# Reading an antibody interface on Msed_0897

A tryptophan projects from a helix of the target, the UPF0248 protein Msed_0897 of Metallosphaera sedula, beside an arginine-bearing loop and a short strand. The binder modelled at this site is an antibody Fv. However plausible they look, all structures and binding effects here are computed, not measured.

Target sequence: MTIKDELNRILWTRRDLENYSVLIVDRFKGLVEIPFPRIERVDNTYIYLDDDTVIPIHRVMEIRMKGQVIWSRTANRR

Starting design: VH: EVQLVQSGAEVKKPGASVKVSCKASGYTFTNSAIHWVRQAPGQGLEWIGGILTNSGDIKYRQKFQGRVTMTADTSTSTVYMELSSLRSEDTAVYYCARLKREVKGGYVTRSVDVWGQGTLVTVSS VL: DVQVTQSPSSLSASVGDRVTITCRSSQSLQDSDIYSSLSWYLHKPGKAPQLLIYEISDRASGVPDRFSGSGSGTDFTLTISSLQPEDFATYYCMQDSALVLTFGQGTKVEIK

This is the structural model for those sequences.
Amino acid sequence: MTIKDELNRILWTRRDLENYSVLIVDRFKGLVEIPFPRIERVDNTYIYLDDDTVIPIHRVMEIRMKGQVIWSRTANRR
Amino acid sequence: EVQLVQSGAEVKKPGASVKVSCKASGYTFTNSAIHWVRQAPGQGLEWIGGILTNSGDIKYRQKFQGRVTMTADTSTSTVYMELSSLRSEDTAVYYCARLKREVKGGYVTRSVDVWGQGTLVTVSS
Amino acid sequence: DVQVTQSPSSLSASVGDRVTITCRSSQSLQDSDIYSSLSWYLHKPGKAPQLLIYEISDRASGVPDRFSGSGSGTDFTLTISSLQPEDFATYYCMQDSALVLTFGQGTKVEIK
């Protein structure tokens, strides 16, 4: 299960996006949590936010639902 | 102007395959899905399947599973639908259509808002 | 498997008439955390379908205000408040449930 597949599954099939977030590694801020309602789209390489911020997908460490980890890079290395 | 332009009409024999193209312009191609819908003579609209243009993820109507392949080429902003093992009942006008997804004020809205002009595929013995 | 049924299958009407078409889904738009929405289309022979209403009640760009949509749960309605000559066409509702599209069978609106 790739990170891209899981992101798209949630974005395109779930109604309850406010319950989901991504945890990303920011070079300057460390770990940053971004709620899914801020995500406009995802392609093979990037996540695009509603403020035109562009985040490389490889920076995503976790996907969380109501604070619980449902996807983790260390658990899904392939 | 947002447009979807499809390839031209095709005449095929039973058992052959057909590949219809749908070229998008006037919007960000990777910010949508493309659905394929057909209408056989005297029939209503029938969904065939759809593809997320950002990832290539696919959903097919079960009836077509195993006979249909959809692909997207982001370099040319083009989606293809290939239908194999054609039968006379596959004679129809085939449409591509854009599913637009927007996030406004935290709410997601979706609409199938732009349609291609249609491609007549005729399967005759 | 979502099923979508329209009523009536056809109707005859005159210019100026109020027309109501209903759509019933076998699966409620609100009963799960799965995204679902309902749309209405106009389709004329030889032309591509035209979006009229999306998200149950939102009018698409350029669509006249005589077209309105309403409903919730499993029951939805398209209303044309005063039928015009260009409105004689076949109308379809469509449910999008997590990227799976289901069309109703269509309602043909004919001149009386």

Binder residues carry H: for the heavy chain or L: for the light chain, and target residues have no prefix. Numbering is sequential along each chain. Each trial is compared with the working design, the best variant up to that point.

## The heavy-chain loops around W12

Q: Trial 1 combines H:N54D and H:R101M. In CDR-H2, H:N54 hydrogen-bonds to N8 and the V42 backbone. In CDR-H3, H:R101 bonds to the L11 and E40 backbones and lies against L11 and W12. What follows?

A: The pair is predicted to be severely damaging. No reliable pose emerges, so lost hydrogen bonds are only a possible explanation.

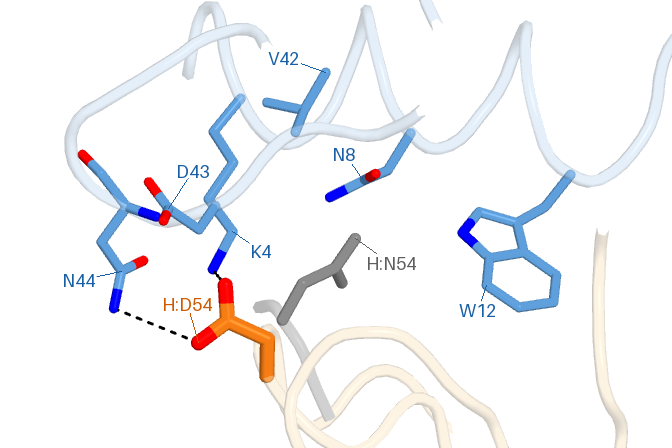
H:N54D near N8 and V42, with the old side chain gray, the new one orange and target residues blue. Each close-up shows one of several predicted models, with close polar atoms joined by dashes; the text counts only contacts that most of the models share.

Q: H:L52 rests against W12, while H:V108 grazes L17. How does trial 2 fare with H:L52R and H:V108D?

A: It scores far below the working design, and the binder cannot be placed with confidence. Charged groups may suit these nonpolar contacts poorly.

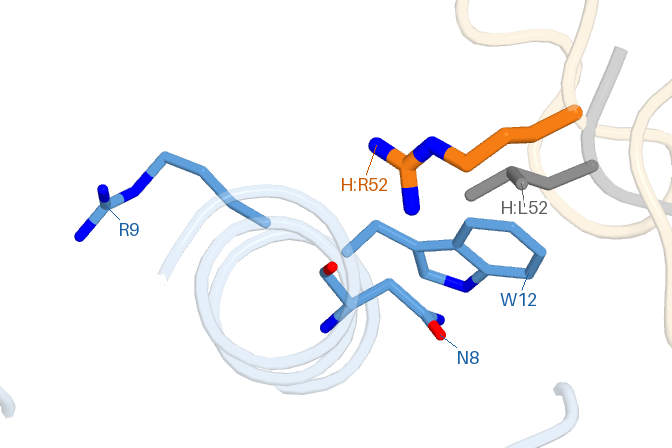
H:L52R beside N8, R9 and W12.

## The light chain and the rim of the site

Q: Trial 3 makes L:Y35Q in CDR-L1 and L:L99F in CDR-L3. The tyrosine shares a backbone hydrogen bond with T13, and the leucine contacts W12. Which way does it go?

A: The modelled interaction gets weaker. L:Q35 lies against R14 and R15, but L:F99 only brushes T13. The pose shifts and heavy-chain hydrogen bonds to N8, L11 and W12 disappear, perhaps outweighing new contacts elsewhere.

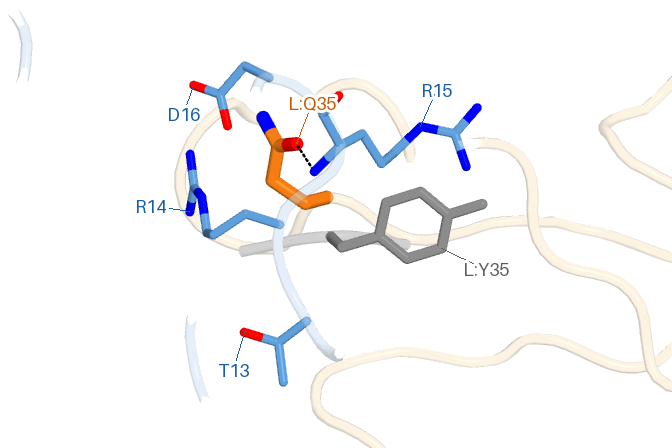
L:Y35Q near T13, R14 and R15, with the old binder laid onto the new pose.

Q: Neither H:G56 nor H:Y107 touches the target consistently. What do H:G56D and H:Y107Q do in trial 4?

A: They are computed to be favorable, and both enter the working design. Neither new residue makes a steady contact. H:D57 no longer sits near the like-charged D5, which may help, but direct contacts do not explain the gain.

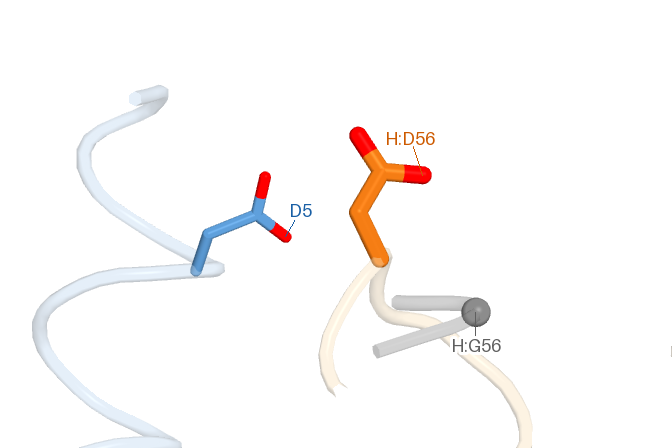
H:G56D near D5, with the old binder laid onto the new pose.

Q: Trial 5 pairs H:V108A with L:D33G. The valine grazes L17, while the aspartate bonds backbone to backbone with R15 and sits against the like-charged D16. What is the effect?

A: The substitutions are predicted to be tolerated, with little change, and are not kept. L:G33 retains the backbone bond and H:A108 bonds to R15. Lost hydrogen bonds to L11 and W12 may offset the gains.

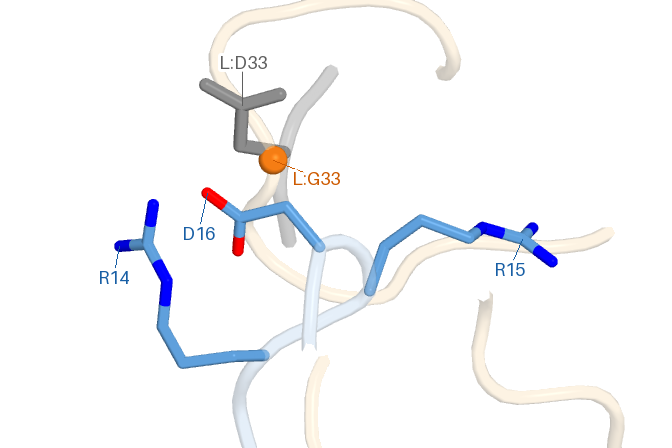
L:D33G beside R14, R15 and D16.

Q: H:D57 now lacks a steady contact, and the L:S32 backbone bonds to R15. What comes of H:D57I and L:S32N in trial 6?

A: The modelled interaction gets stronger, and both are carried forward. H:I57 settles against N8 and R9, while L:N32 only skims R15. A nonpolar side chain plausibly suits the carbon-rich parts of this helix face, although its effect is not isolated.

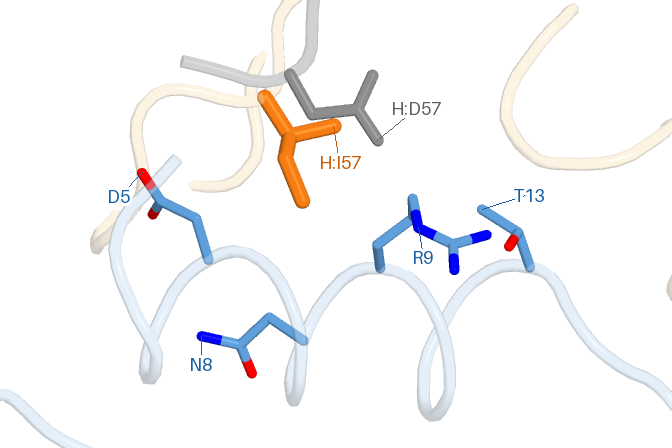
H:D57I among D5, N8, R9 and T13.

## The helix face and the neighboring loop

Q: Trial 7 introduces H:L52V and L:Y35F. The leucine touches N8 and W12, and the tyrosine has its backbone bond to T13. How do these conservative substitutions fare?

A: Together they are computed to be unfavorable. H:V52 keeps W12 but loses N8, and L:F35 keeps the backbone bond. Valine's shorter reach or the missing hydroxyl could be responsible.

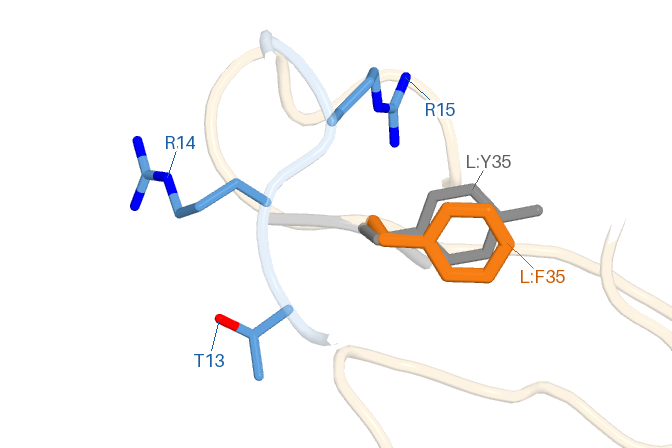
L:Y35F beside T13, R14 and R15.

Q: Trial 8 makes H:L52V at the same N8 and W12 contact, now with H:R110F, whose original arginine hydrogen-bonds to the W12 backbone. What happens?

A: This variant scores below the working design. H:F110 lies against W12, but H:V52 again misses N8, and H:R101 loses its bond to E40. The valine shared with trial 7 is a reasonable suspect.

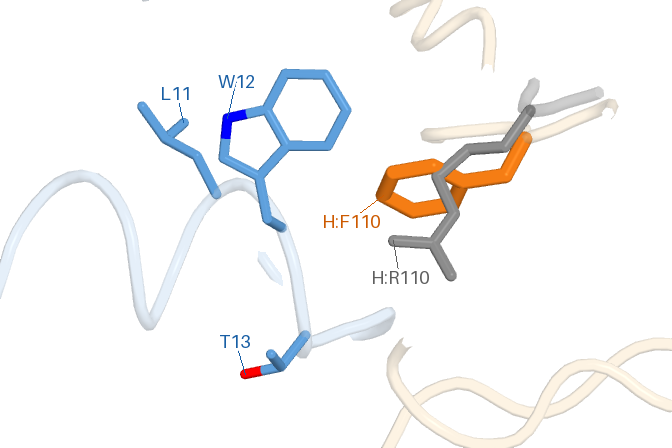
H:R110F beside L11, W12 and T13.

Q: In the working design, L:N32 skims R15 and L:D33 forms a salt bridge with R14. Where do L:N32D and L:D33G lead in trial 9?

A: Predicted binding is essentially unchanged, and neither is kept. Both new residues hydrogen-bond to R14 through their backbones, possibly compensating for the salt bridge.

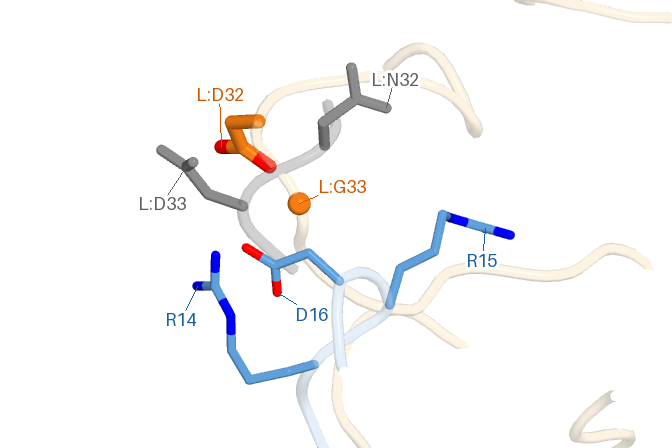
L:N32D and L:D33G near R14, R15 and D16.

Q: Trial 10 repeats H:V108A and L:D33G on the current working design, where the valine grazes L17 and the aspartate pairs with R14. Does the background matter?

A: The pair again scores about level and is set aside. Both new residues bond to R15 through their backbones, while H:R101 loses its bond to L11, which suggests an even trade.

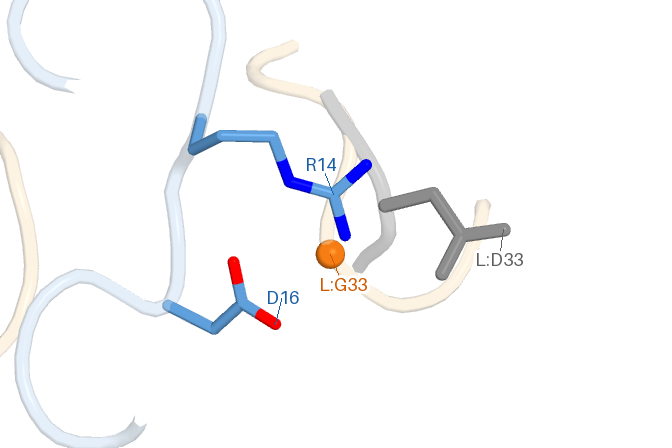
L:D33G with R14 and D16.

Q: Trial 11 joins H:R110F and L:D33G, replacing the arginine bonded to the W12 backbone and the aspartate paired with R14. What is the result?

A: The combination is predicted to be slightly advantageous and becomes the working design. H:F110 rests against W12, and the L:G33 backbone bonds to R14 and R15. Aromatic packing may supply the edge, since the earlier glycine variants are neutral, but neither substitution is tested alone.

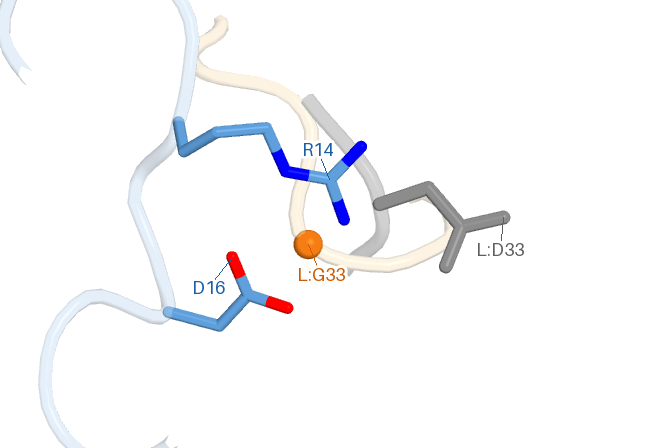
L:D33G near R14 and D16.

## CDR-H3 and CDR-L1 along L11 to R15

Q: H:R101 touches L11 and W12 and bridges the L11 and E40 backbones, while L:G33 bonds to R14 and R15. How does trial 12 fare with H:R101I and L:G33R?

A: The modelled interaction gets much weaker. H:I101 preserves the packing, but its side chain cannot donate hydrogen bonds. L:R33 keeps the backbone bonds but brings positive charge near R14. Either change could be costly.

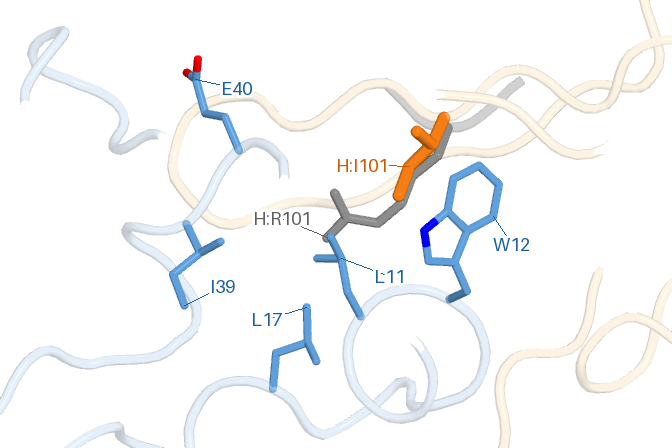
H:R101I among L11, W12, I39 and E40.

Q: Trial 13 makes H:F110W and L:I34S. The phenylalanine contacts W12, and the isoleucine lightly touches T13, R14 and R15. What should we expect?

A: The pair is predicted to be damaging. H:W110 reaches L11 as well as W12, and L:S34 remains peripheral. Neighbors lose contacts with N8 and R14, so the larger ring or the altered loop may disturb the fit.

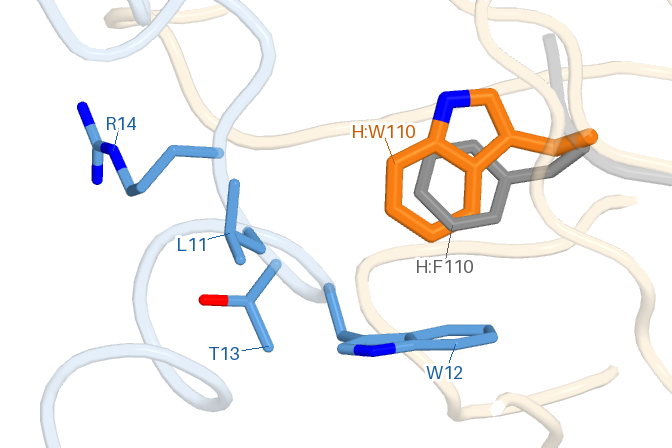
H:F110W beside L11, W12, T13 and R14.

Q: L:Y35 now lies across T13, R14 and R15, still bonded to T13, while L:S37 brushes R15. What do L:Y35D and L:S37W bring in trial 14?

A: They are computed to be strongly unfavorable. Both new residues contact only R15. Losing the tyrosine's broad surface probably hurts, though the bulky tryptophan may contribute.

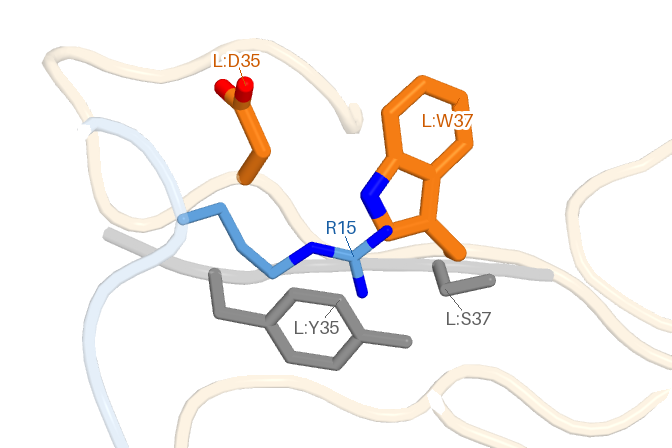
L:Y35D and L:S37W near R15, with the old binder laid onto the new pose.

Q: Trial 15 combines H:R101M and L:Y35D, at the arginine bridging L11 and E40 and the tyrosine covering T13 to R15. How does it compare?

A: It scores far below the working design. L:D35 gains a salt bridge with R14 but approaches the like-charged D16, and H:M101 retains only W12. The new charge pair apparently cannot replace the lost packing and backbone bonds.

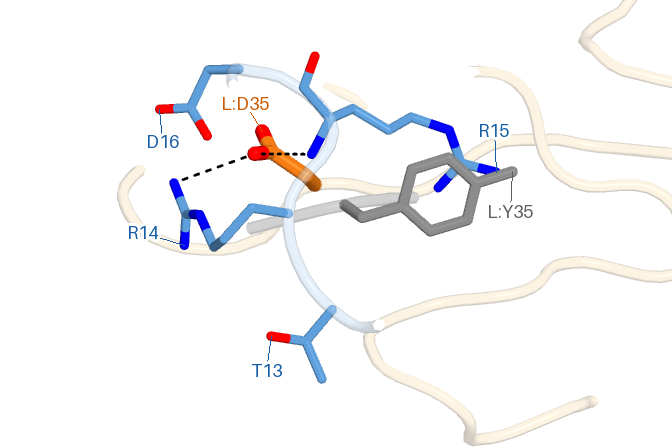
L:Y35D near T13, R14, R15 and D16, with the old binder laid onto the new pose.

## The acidic edges at D5 and E40

Q: H:D56 bonds through its backbone to D5 despite their like charges, and H:V103 touches E40. What follows from H:D56R and H:V103M in trial 16?

A: The pair is computed to be neutral and is not kept. H:R56 hardly reaches D5, while H:M103 spreads over L17, P37 and E40. Reduced repulsion and wider packing may merely balance the lost hydrogen bond.

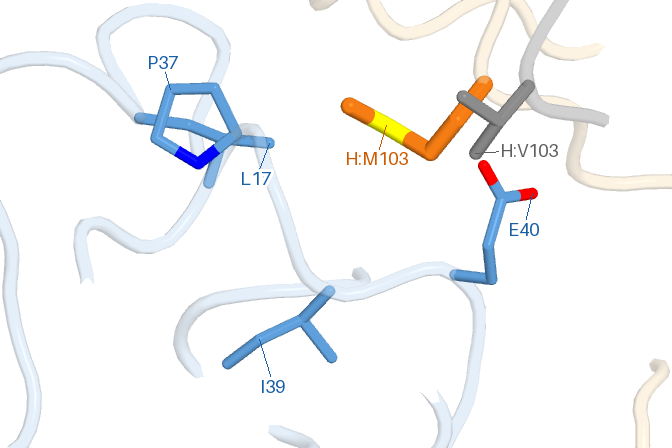
H:V103M among L17, P37, I39 and E40.

## The whole interface

The best design comes from trial 11, and its predicted binding is far better than that of the start. It carries H:G56D, H:D57I, H:Y107Q, H:R110F, L:S32N and L:D33G, and its interface is modelled with confidence.

Final design: VH: EVQLVQSGAEVKKPGASVKVSCKASGYTFTNSAIHWVRQAPGQGLEWIGGILTNSDIIKYRQKFQGRVTMTADTSTSTVYMELSSLRSEDTAVYYCARLKREVKGGQVTFSVDVWGQGTLVTVSS VL: DVQVTQSPSSLSASVGDRVTITCRSSQSLQDNGIYSSLSWYLHKPGKAPQLLIYEISDRASGVPDRFSGSGSGTDFTLTISSLQPEDFATYYCMQDSALVLTFGQGTKVEIK

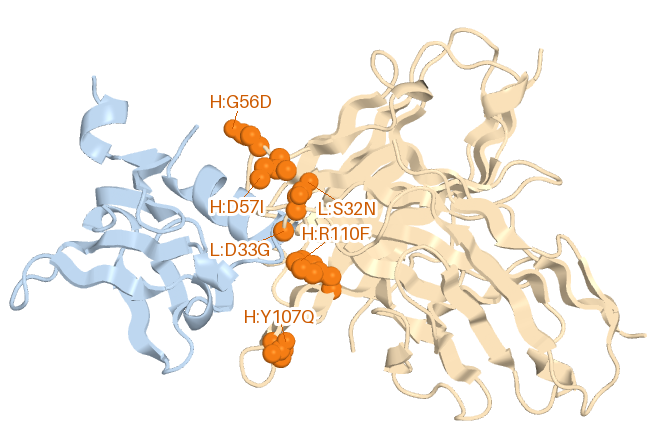
The final complex, with the target pale blue, the binder pale orange and side chains that differ from the start as orange spheres.

Because substitutions come in pairs, preferences at single positions are inferences. The predictions favor nonpolar packing around W12, supplied by H:L52, H:L99 and H:F110, with H:I57 extending it over N8 and R9. They favor H:R101, which both packs against the helix and hydrogen-bonds to the L11 and E40 backbones. Along T13 to R15, they favor the broad ring of L:Y35 and backbone hydrogen bonds from CDR-L1, where a salt bridge to R14 appears dispensable.

The changes to avoid are those seen in lower-scoring variants: replacing H:R101 or L:Y35, shortening or charging H:L52, enlarging H:F110 to tryptophan, and placing an arginine beside the target's R14.